# Mutating a nanobody against a Sporomusa mobile element protein

The target, a mobile element protein from Sporomusa: MGRYTKTLYKLTKANQMTALYGEFILKARSSCERDYYFRLQANWLRKAEALEARLRGLSRKGRRRDA

The starting nanobody, numbered sequentially along its chain: QVQLQESGGGLVQPGGSLRLSCAASGLTGRVFYMSWYRQAPGKERELVATTVGSGSLKQYADSVKGRFTISRDNAKNTVSLQMNSLKPEDTAVYYCNLIEDVNGNLVFYWGQGTQVTVSS

All structures and effects described here were predicted by computation, not measured, and real binding may differ.

## The CDR loops along the target's helices

Following the first step, Phe32 to Val in CDR1 with Leu106 to Tyr and Phe108 to Leu in CDR3, predicted binding was reduced. The nanobody settled in a different pose. Tyr106 took over the target's Ala42, Leu45 and Arg46, where Phe32 had rested, and Leu108 left the target's Asp35 for Ile25 and Phe38. The starting sequence remained the working design.

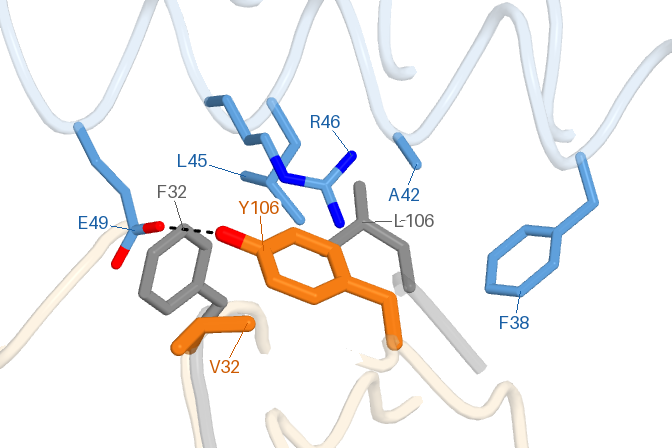
Leu106 to Tyr and Phe32 to Val near the target's Ala42, Leu45 and Arg46, with the old binder laid onto the new pose (old side chains gray, new ones orange, target residues blue). The close-ups each come from a single predicted structure, whose polar contacts are dashed; a bond that most other predictions lack is treated as absent in the text.

Val52 to Phe and Leu57 to Arg, both in CDR2, presumably made the binder inferior to the working design. Val52 had lain against the target's Leu45, while Leu57 only grazed its Thr18. The variant could not be placed reliably, so contacts offered no explanation.

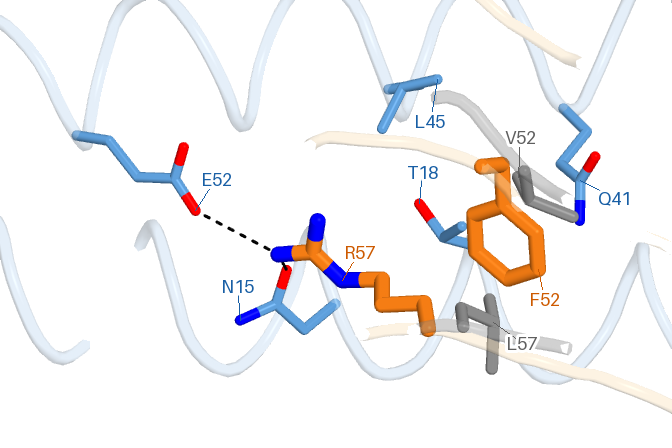
Val52 to Phe and Leu57 to Arg, with the target's Thr18, Gln41 and Leu45.

With Arg30 to Lys, Ile99 to Pro and Leu106 to Thr, the predicted association deteriorated sharply. Arg30 had formed a salt bridge with the target's Glu49, Ile99 had met its Phe38, and Leu106 had covered its Arg39 and Ala42. No dependable pose emerged. Proline may have distorted CDR3, and threonine offers less nonpolar surface than leucine.

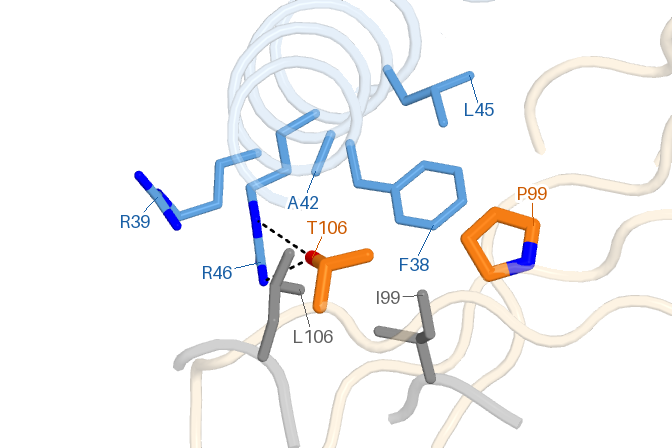
Leu106 to Thr and Ile99 to Pro beside the target's Phe38, Arg39 and Ala42.

The computed affinity conferred by Thr50 to Asp and Gly53 to Ser trailed far behind that of the working design. These CDR2 residues had only brushed the target's Phe38 and Leu45, respectively, and the new pose was uncertain. A charge beside an aromatic ring may have been costly, or position 53 may have lacked room for a side chain.

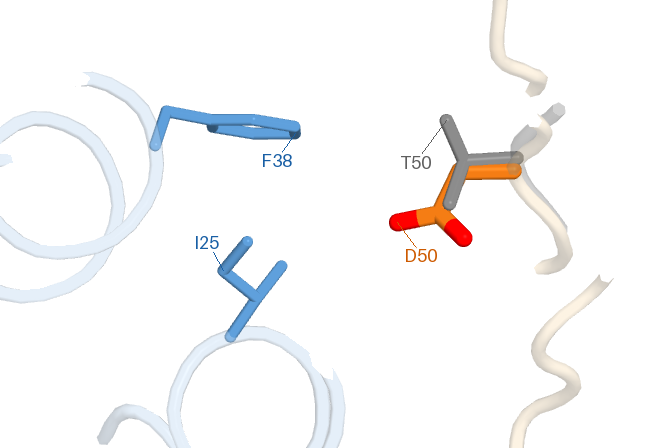
Thr50 to Asp near the target's Ile25 and Phe38, with the variant laid onto the earlier pose.

With Phe32 to Tyr, Gln59 to Arg and Asp101 to Glu in place, the binder was predicted to underperform badly and had no settled pose. In the working design, Gln59 touched the target's Gly22 and Leu26 and hydrogen bonded to its Gln41, while Asp101 formed a salt bridge with its Arg46. Each new side chain was larger, so crowding was one possible cause.

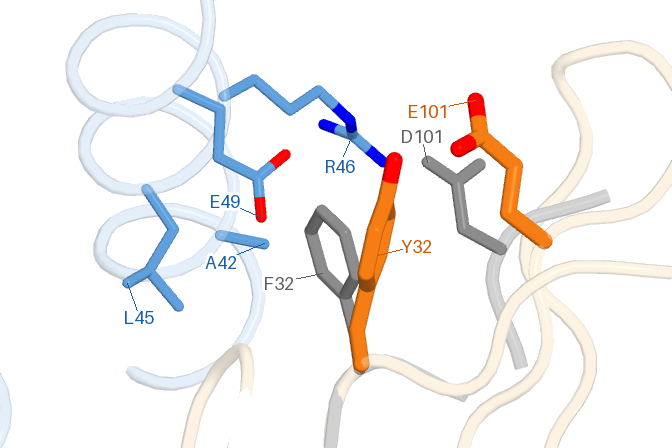
Phe32 to Tyr and Asp101 to Glu near the target's Leu45 and Arg46, with the variant laid onto the earlier pose.

## Around the target's Arg46 and Gln41

Following Gly104 to Tyr in CDR3, modelled binding was essentially unaltered. Glycine's backbone hydrogen bond to the target's Arg46 gave way to tyrosine lying against that residue, and the binder's Leu106 and Phe108 gained contact with the target's Phe38. Gains and losses apparently balanced, and the mutation was not adopted at this step.

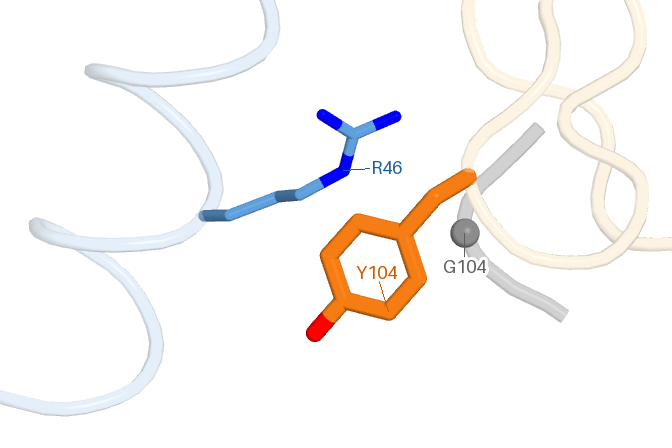
Gly104 to Tyr beside the target's Arg46.

Tyr33 to His with Leu106 to Arg presumably left the binder far inferior to the working design. Tyr33 had nestled among the target's Phe38, Gln41 and Leu45, hydrogen bonding to Gln41 and to the backbone of Phe38 and Ala42. Histidine probably could not reach as far, and Arg106 would have brought positive charge toward the target's Arg39, although no trustworthy pose was available to confirm either idea.

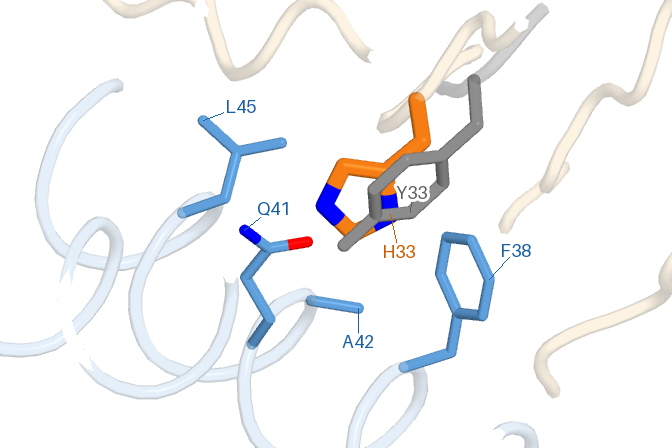
Tyr33 to His among the target's Phe38, Gln41, Ala42 and Leu45.

With Gln59 to Asp and Gly104 to Thr, the modelled association seemed to deteriorate, and the binder's placement became doubtful. Both original residues had made hydrogen bonds, to the target's Gln41 and Arg46 respectively. Aspartate, shorter than glutamine and charged, may have been unable to maintain the first.

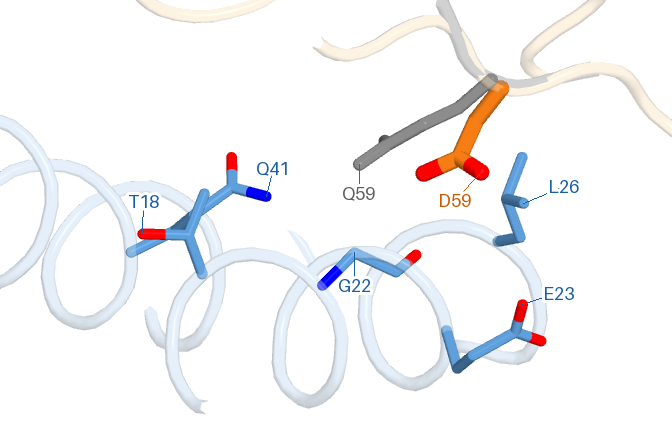
Gln59 to Asp near the target's Gly22, Leu26 and Gln41, with the variant laid onto the earlier pose.

The predicted affinity conferred by Gln59 to Tyr and Phe108 to Leu fell well short of the working design's. No convincing pose was found. A rigid ring may have fitted poorly where glutamine lay against the target's Gly22 and Leu26, while leucine removed the aromatic surface beside its Asp35.

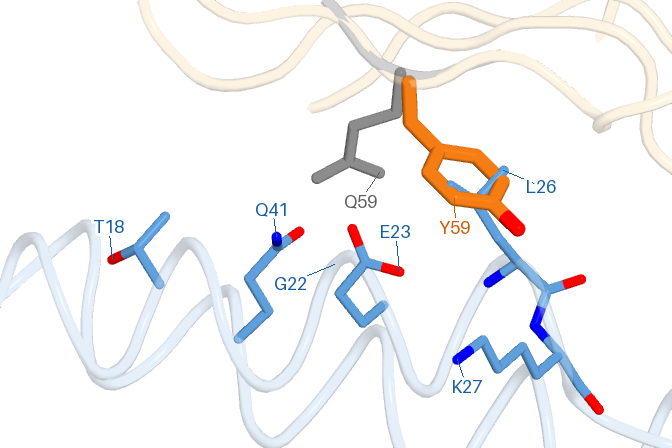
Gln59 to Tyr near the target's Gly22, Leu26 and Gln41, with the variant laid onto the earlier pose.

With Gly104 to Thr and Asn105 to Glu in place, the binder appeared to match the working design in predicted binding, and neither was kept. Both new residues only skimmed the target's Arg46. The backbone hydrogen bond from position 104 therefore seemed dispensable, which pointed to Asp59 as the likelier cause of the loss when it accompanied Thr104.

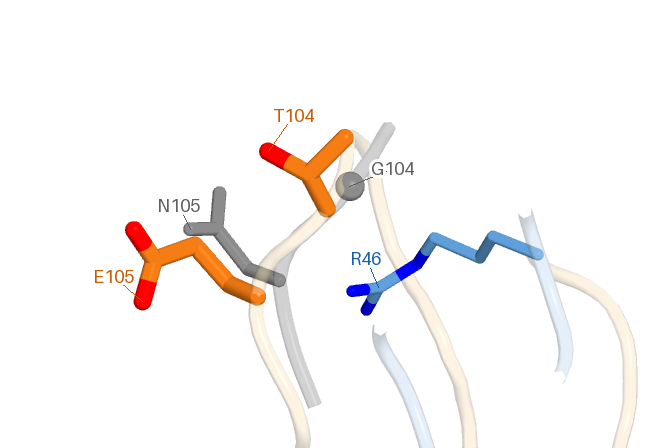
Gly104 to Thr and Asn105 to Glu beside the target's Arg46.

## From the target's Asp35 to its Glu52

Following Leu57 to Arg, Gly104 to Tyr and Phe108 to Trp, predicted binding was enhanced, and this variant became the working design. Arg57 made fuller contact with the target's Thr18, and Tyr104 again lay on its Arg46. Whereas Phe108 had touched only the target's Asp35, Trp108 spanned Asp35, Phe38 and Arg39 and hydrogen bonded to Asp35. Tryptophan's broad ring and NH donor plausibly suited this mixed patch, but the step did not isolate its contribution.

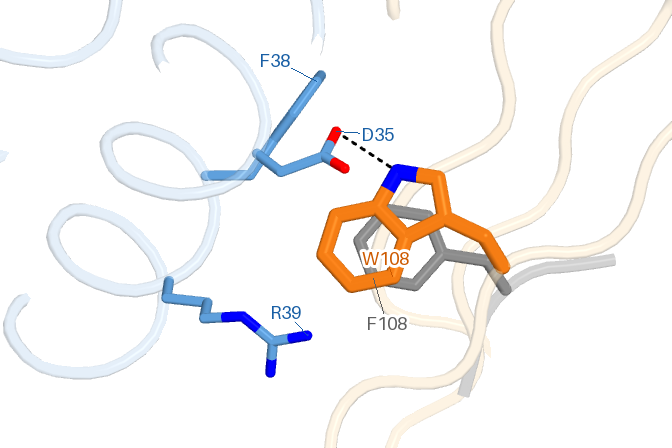
Phe108 to Trp against the target's Asp35, Phe38 and Arg39.

Gly55 to Arg in CDR2 presumably left binding on par with the working design, which stayed unchanged. Glycine had made no lasting contact, whereas arginine reached the target's Leu45 and formed a salt bridge with its Glu52. The binder's Gln59 gained a hydrogen bond to the target's Gly22 backbone, but its Arg30 came close to the target's Arg46. That repulsion may have offset the gains.

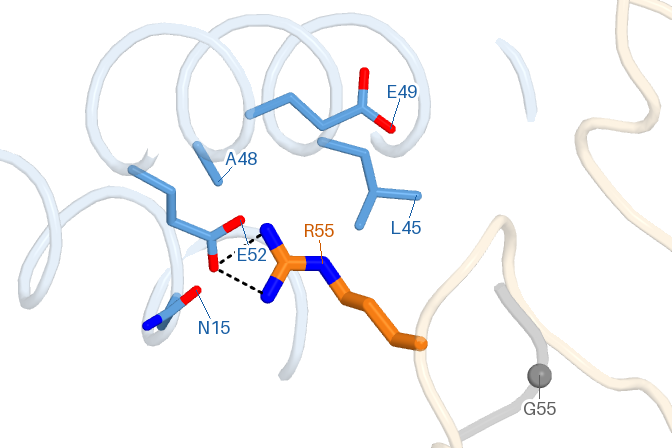
Gly55 to Arg near the target's Leu45 and Glu52, with the old binder laid onto the new pose.

With Phe32 to Leu, the predicted association improved, and the mutation joined the working design. Phenylalanine had touched the target's Ala42, Leu45 and Arg46, while leucine retained only Ala42, so the contacts did not explain the gain. A medium-sized nonpolar side chain may simply have fitted more comfortably.

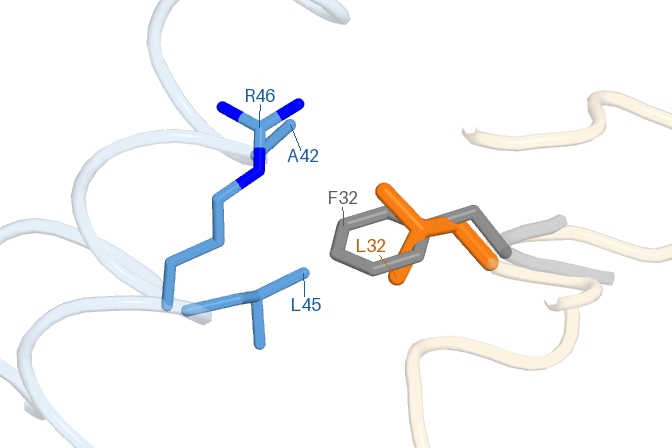
Phe32 to Leu beside the target's Ala42, Leu45 and Arg46.

The expected affinity conferred by Gly53 to Thr, Ile99 to Val and Leu106 to Phe lagged far behind that of the working design, with no clear pose. Valine shortened the side chain facing the target's Phe38, phenylalanine added bulk by its Arg39 and Ala42, and threonine again put a side chain at position 53. Any of these could have spoiled the fit.

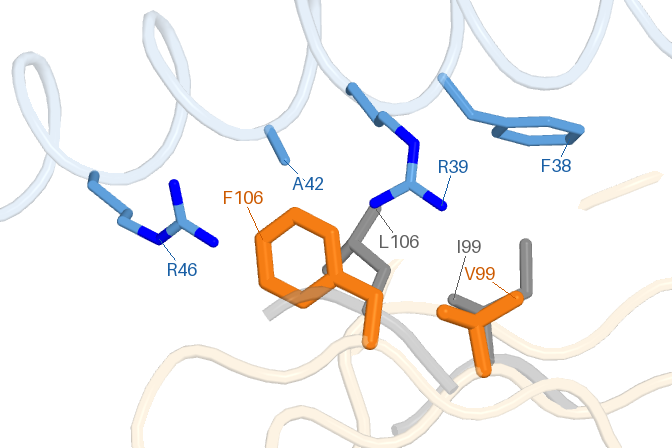
Leu106 to Phe and Ile99 to Val near the target's Phe38, Arg39 and Ala42, with the variant laid onto the earlier pose.

With Arg30 to Glu, Tyr33 to Ser and Gln59 to Ser in place, the binder was predicted to underperform by a wide margin and could not be positioned with confidence. Glu30 reversed the charge facing the target's Glu49. The serines were probably too short to preserve the hydrogen bonds to its Gln41 or the surrounding nonpolar contacts.

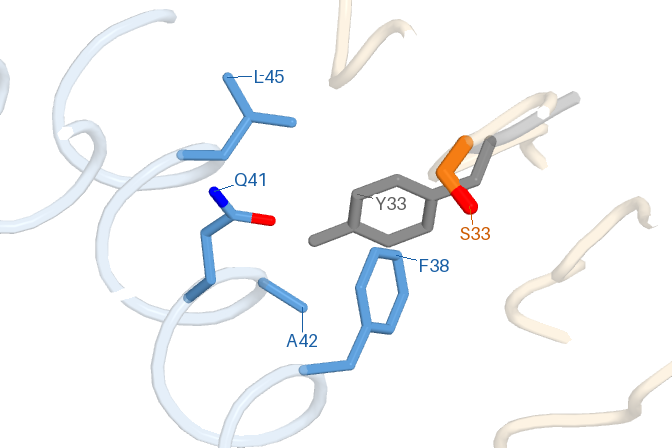
Tyr33 to Ser among the target's Phe38, Gln41, Ala42 and Leu45.

Following Val52 to Phe and Gly55 to Arg, computed binding was enhanced, and both were kept. Phe52 covered the target's Gln41 as well as the Leu45 that valine had touched, and Arg55 formed a salt bridge with its Glu52 despite nearing its Arg56. The binder's Ser54 gained hydrogen bonds to the target's Glu49, and Arg57 left the target's Thr18 and Ala19 to hydrogen bond with Asn15. Tyr33 lost its bond to the target's Phe38 backbone. Phe52 had earlier been part of a losing pair and Arg55 had been neutral alone, so their value probably depended on each other or on the mutations already adopted.

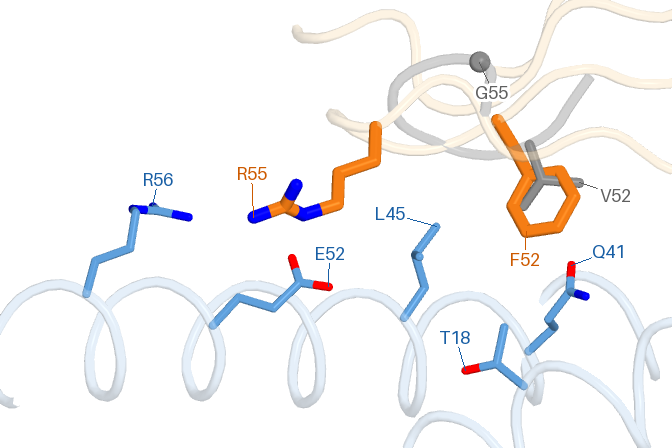
Val52 to Phe and Gly55 to Arg with the target's Gln41, Leu45, Glu52 and Arg56.

## What the target wants from a binder

The best design carried Leu32, Phe52, Arg55, Arg57, Tyr104 and Trp108. It had a confidently modelled interface and was predicted to bind far better than the starting nanobody.

Its sequence: QVQLQESGGGLVQPGGSLRLSCAASGLTGRVLYMSWYRQAPGKERELVATTFGSRSRKQYADSVKGRFTISRDNAKNTVSLQMNSLKPEDTAVYYCNLIEDVNYNLVWYWGQGTQVTVSS

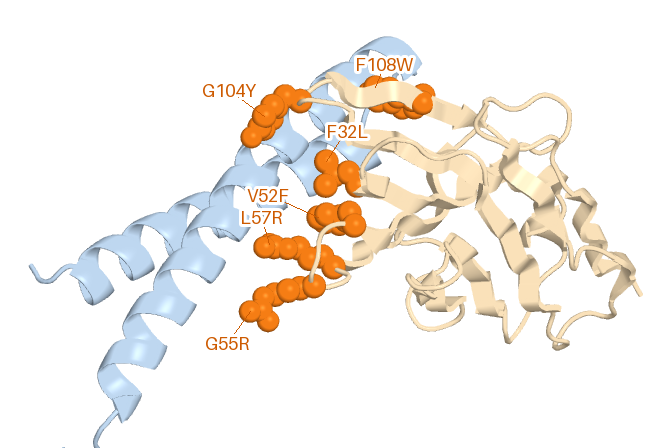
The whole final complex, with the target pale blue, the binder pale orange and side chains that differ from the start as orange spheres.

The predictions favored nonpolar and aromatic cover for the target's Phe38, Ala42 and Leu45, supplied by the binder's Leu32, Tyr33, Phe52, Ile99, Leu106 and Trp108. Hydrogen bonds accompanied that cover, from Tyr33 to the target's Gln41, Trp108 to its Asp35 and Gln59 to its Gly22 backbone. Around this core, the favored charges were complementary: the binder's Arg30 faced Glu49, Arg55 and Arg57 faced Glu52, and Asp101 faced Arg46. Position 104 tolerated glycine, threonine or tyrosine.

The predictions argued against replacing the binder's Arg30, Tyr33, Gly53, Gln59, Ile99 or Leu106, putting an acid at position 50, or shrinking position 108 to leucine. Those mutations were only tried in combinations, so each warning is tentative. Fit seemed to matter more than added contact, since a new salt bridge alone brought no predicted gain and a smaller side chain at position 32 did.